The target is a DUF6894 domain-containing protein from Alphaproteobacteria.

Target sequence: MPHFYFHIFNDQDTIDREGLELPDFAAARKTAVSEARILAGESIRRGHLNLGHRIDIEDDAGKITPVAFRDAFTIEG

Starting nanobody, numbered sequentially: QVQLQESGGGLVQAGGSLRLSCAASGNIYGLIRMGWYRQAPGKEREFVAAILLSGVTDYADSVKGRFTISRDNAKNTVYLQMNSLKPEDTAVYYCASRSLDYWGQGTQVTVSS

All structures and binding effects described here are computed predictions, not measurements.

## S54A/V56T

Is S54A/V56T predicted to hurt binding? No, it helps greatly, and this variant becomes the parent.

Both positions lie in the binder's CDR2, against a target helix. A54 gives up serine's side-chain hydrogen bond to target E35, but keeps the backbone bond and adds packing on I38. T56 packs on target T31 as valine did, and its hydroxyl adds a hydrogen bond. Either substitution could account for the gain.

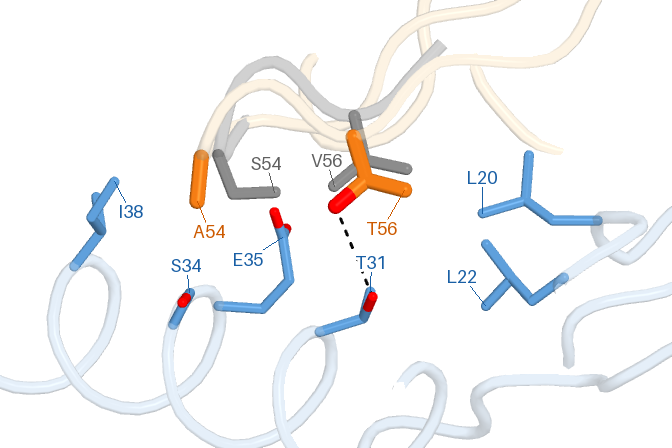
S54A/V56T near target T31, S34, E35 and I38, with old side chains gray, new ones orange and target residues blue. In every panel, a dashed line is a polar contact in that particular model; a bond that most other predictions lack is treated as absent in the text.

## D101T

Is the predicted effect of D101T on affinity positive, negative or null? Strongly negative, so the parent stays.

Neither aspartate nor threonine at this CDR3 position touches the target steadily, so the contacts do not explain the loss.

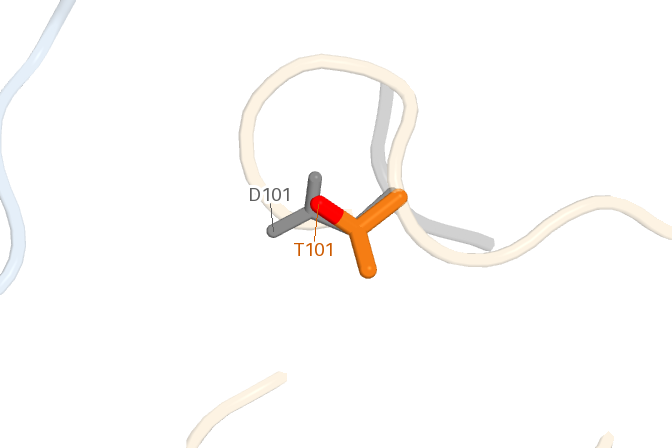
D101T, with no target residue close enough to draw.

## L52Q/T56S

How does L52Q/T56S look for modelled binding? Very poor.

The parent's L52 packs on target L20 and E35, while T56 packs on and bonds to T31. The variant cannot be placed reliably on the target. Glutamine brings a polar amide to a leucine contact and serine lacks threonine's methyl, so both may weaken CDR2 packing.

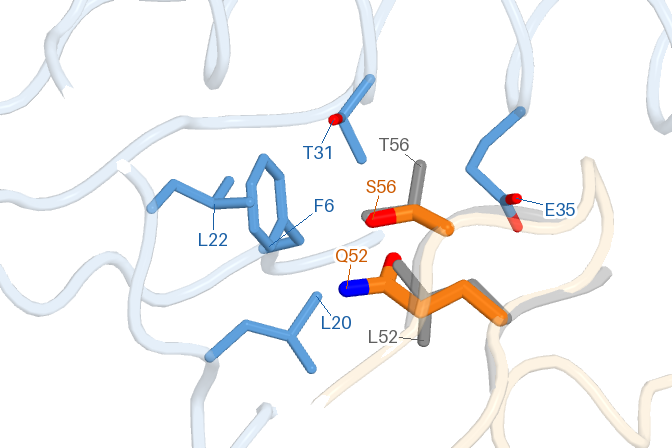
L52Q/T56S laid onto the parent's pose, near target L20, T31 and E35.

## A54Y/R98N

Should A54Y/R98N give the target a stronger partner than the parent? No, a far weaker one is predicted.

The parent's A54 sits against target S34, E35 and I38, and R98 in CDR3 packs on T14. The variant's binding position is uncertain. Tyrosine may crowd the helix, and asparagine loses arginine's reach and charge.

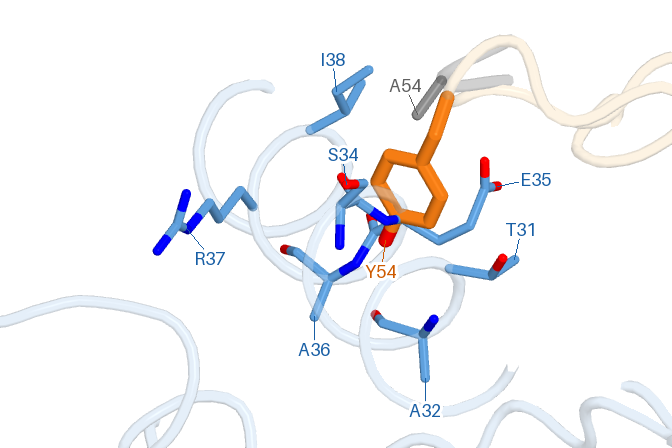
A54Y laid onto the parent's pose, near target S34, E35 and I38.

## L53F/L100F

Does L53F/L100F hurt predicted binding? Yes, badly.

In the parent, CDR2's L53 packs on target I38 and L39, and CDR3's L100 on E18. No dependable complex emerges for the variant. Phenylalanine is also hydrophobic, but its rigid ring may fit poorly at either site.

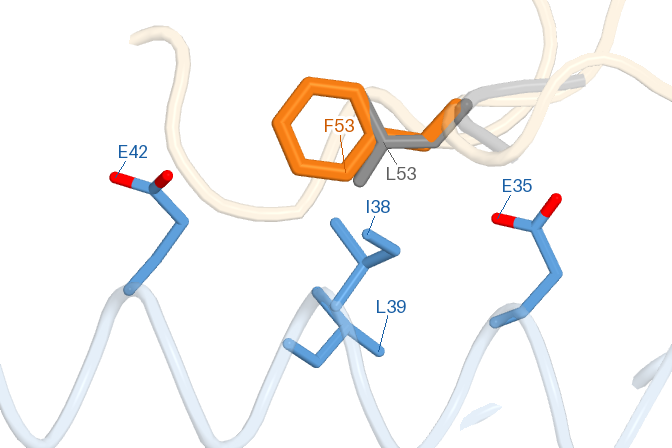
L53F near target E35, I38, L39 and E42.

## I32L/L53F

Is the computed effect of I32L/L53F positive, negative or null? Heavily negative.

The parent's I32, in CDR1, packs on target I8 and L39, sharing L39 with binder L53. The variant has no well-defined pose. L53F recurring in a setback casts suspicion on the ring, though leucine's different branching at 32 could also disturb this patch.

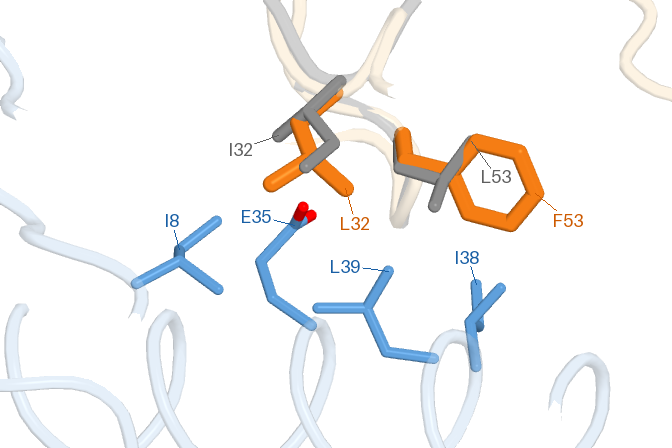
I32L/L53F laid onto the parent's pose, near target I8, I38 and L39.

## A54K

How does A54K look for binding? Poor, with a steep predicted decline.

Lysine might seem suited to target E35, yet the model finds no convincing placement. The parent's A54 lies close enough to bond to E35 through its backbone, which probably leaves little room for a long side chain.

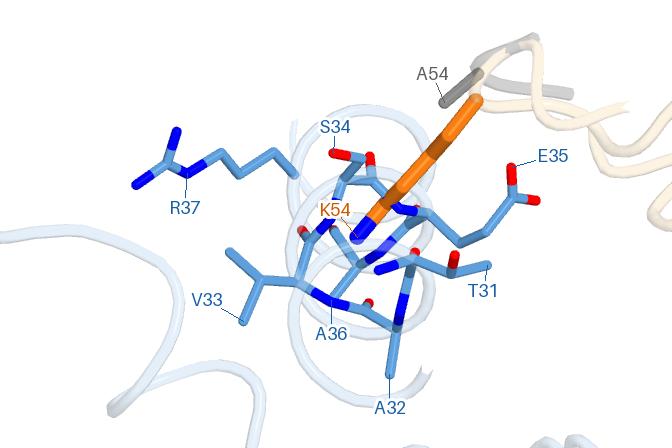
A54K laid onto the parent's pose, near target T31, S34 and E35.

## L53F/G55R

Does L53F/G55R make a stronger partner for the target? No, a much weaker one in the model.

The parent's G55 only grazes target E35, and the variant's contacts cannot be read reliably. Arginine may restrict a CDR2 backbone that needs glycine's freedom, but with L53F present the cause is unresolved.

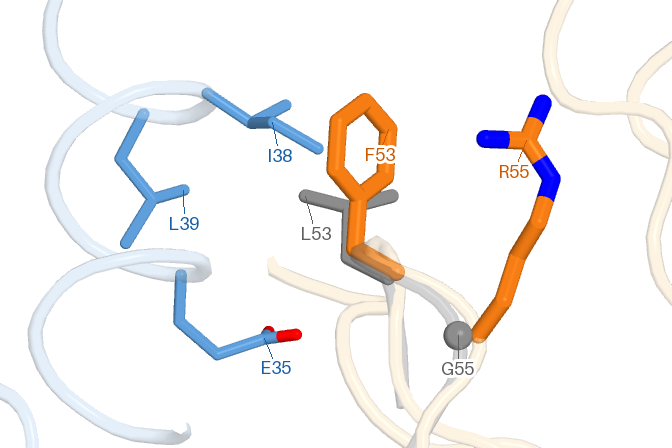
L53F/G55R laid onto the parent's pose, near target E35, I38 and L39.

## A54N

Is A54N expected to hurt binding? Yes, severely.

Alanine's fit against target S34, E35 and I38 gives way to an uncertain pose. Asparagine is shorter than lysine and uncharged, which suggests that even modest bulk is too much here.

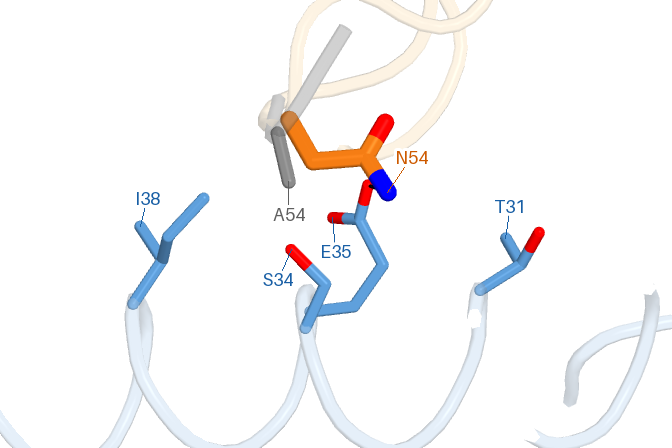
A54N near target T31, S34, E35 and I38.

## G30D

Is the effect of G30D on predicted affinity positive, negative or null? Positive, and the variant becomes the parent.

G30 in CDR1 has no stable target contact, whereas aspartate hydrogen-bonds to Q12 in a target loop. That bond plausibly outweighs a new like-charge approach between binder D61 and target E21.

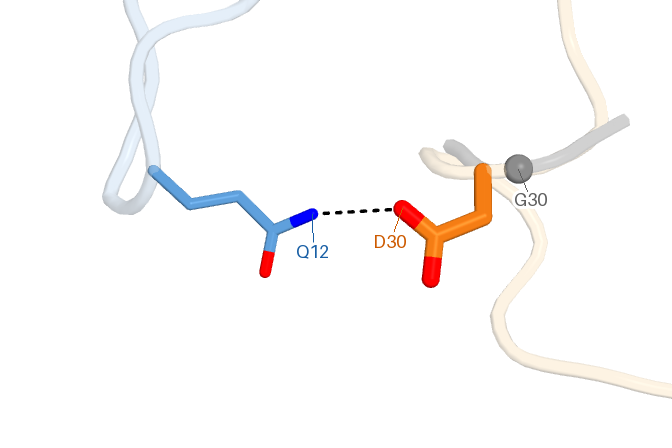
G30D beside target Q12.

## Y29W/L52I

How does Y29W/L52I look in the binding prediction? Much worse than the parent.

The parent's Y29, in CDR1, packs on target N10 and L39 and hydrogen-bonds to S43. The variant settles into no trustworthy pose. Tryptophan is larger and lacks the hydroxyl, while isoleucine at 52 branches nearer the backbone and may sit poorly on target L20.

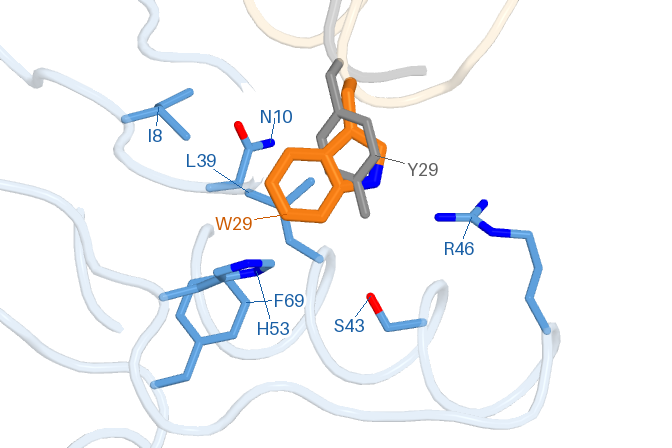
Y29W near target I8, N10, L39 and S43.

## I32M/D101T

Does I32M/D101T give the target a stronger predicted partner? Yes, and it becomes the parent.

Flexible M32 keeps target I8 and exchanges L39 for E35, while T101 just brushes R17. The interface shifts around them: binder I28 gains packing on target L39, Y29 on I8, and R98 bonds to the D13 backbone. Binder A54 loses packing on E35 and I38, and the D61 approach to target E21 disappears. Since D101T alone scored poorly on an earlier parent, methionine may be responsible, but it is never tested alone.

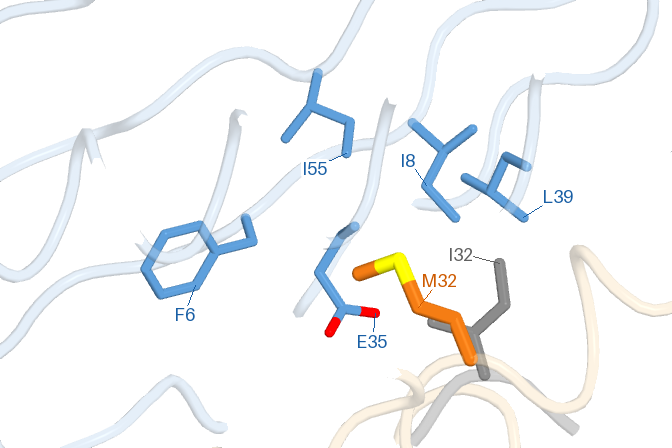
I32M near target F6, I8, E35, L39 and I55.

## L52I/A54Q

Does L52I/A54Q hurt binding in the model? Yes, by a wide margin.

The parent's L52 rests on target L20 and E35, and A54 on S34. The variant's pose is unresolved. Glutamine fits the pattern of larger residues faring poorly at 54, though isoleucine at 52 may contribute.

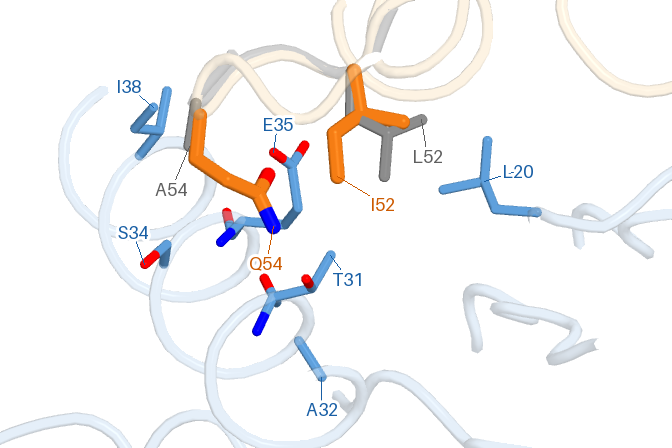
L52I/A54Q laid onto the parent's pose, near target L20, S34 and E35.

## L53F/T101V

Is the modelled effect of L53F/T101V positive, negative or null? Sharply negative.

F53 keeps the backbone bond to target E35 and packing on I38, but loses L39. V101 loses threonine's faint contact with target R17. Nearby, binder R98 loses its bond to D13, and S99 its packing on D16 and backbone bond to R17. Both CDR2 and CDR3 appear to loosen.

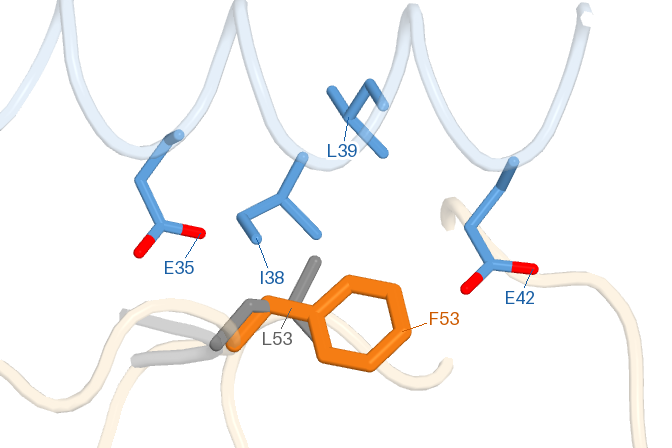
L53F near target E35, I38, L39 and E42.

## Y29R

How does Y29R look for predicted binding? Poor, as binding deteriorates.

The parent's Y29 now packs on target I8, N10, L39 and F69, and arginine retains only N10. A charged chain is probably a poor substitute for a ring on this mostly hydrophobic patch. Binder L53 also loses target L39, and CDR3 loses contacts with D13 and D16.

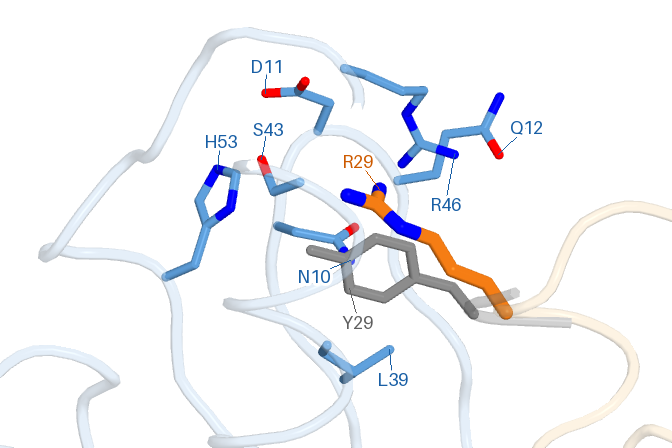
Y29R near target N10, L39, S43 and R46.

## L100V/T101N

Is L100V/T101N expected to make a stronger partner than the parent? No, a weaker one.

Shorter V100 no longer reaches target E18, and N101 has no lasting contact. Binder R98 leaves target D13 and T14 to form a salt bridge with E18, while S99 loses packing on D16. The salt bridge apparently does not repay these losses.

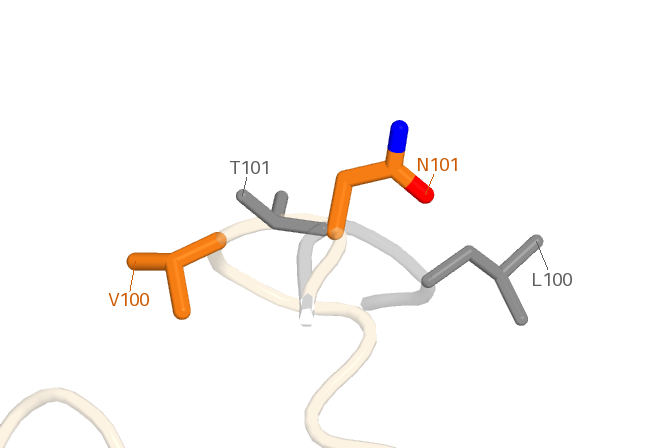
L100V/T101N with the parent laid onto the new pose and no target residue close enough to draw.

## I28M/L53Y

Is I28M/L53Y predicted to hurt binding? Yes, greatly.

M28 in CDR1 packs on target L39 and E42 just as isoleucine does. Y53, like F53, keeps E35 and I38 but loses L39. That makes the ring the likelier cause, although neither substitution is isolated.

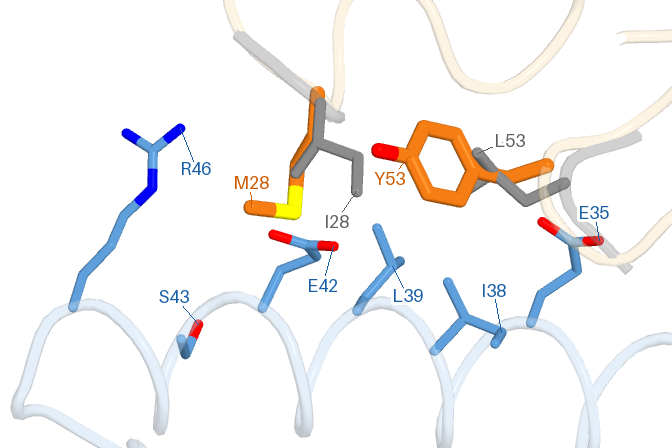
I28M/L53Y near target E35, I38, L39 and E42.

## What the target favors

The best design carries G30D/I32M/S54A/V56T/D101T and is predicted, with a confidently modelled interface, to bind far better than the start.

Final sequence: QVQLQESGGGLVQAGGSLRLSCAASGNIYDLMRMGWYRQAPGKEREFVAAILLAGTTDYADSVKGRFTISRDNAKNTVYLQMNSLKPEDTAVYYCASRSLTYWGQGTQVTVSS

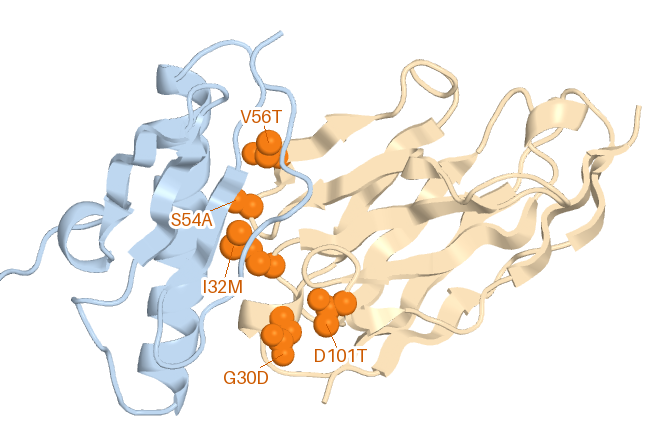
The final complex, with the target pale blue, the binder pale orange and changed side chains as orange spheres.

The predictions favor hydrophobic cover for target I8, L39 and F69, supplied together by binder I28, Y29 and M32, with tyrosine preferred to arginine at 29. Aspartate at 30 helps when introduced, although its bond to Q12 is not among the final contacts.

Along the target helix from T31 to L39, they favor a compact CDR2: leucines at 52 and 53, alanine at 54 and threonine at 56. The backbone at 53 and 54 bonds to target E35.

On the target loop from D13 to E21, they favor keeping the polar network. Binder R33 and Y37 engage E18, and D58 bonds to the E21 backbone, though none of these is varied. Binder R98 and S99 bond to D13, D16 and R17, while L100 packs on E18.

The predictions argue against larger residues at 54. They also disfavor rings at 53, replacing L52 and shortening L100, though these are only tested in pairs. Position 101 barely meets the target yet can matter greatly, so substitutions there need checking on each new parent.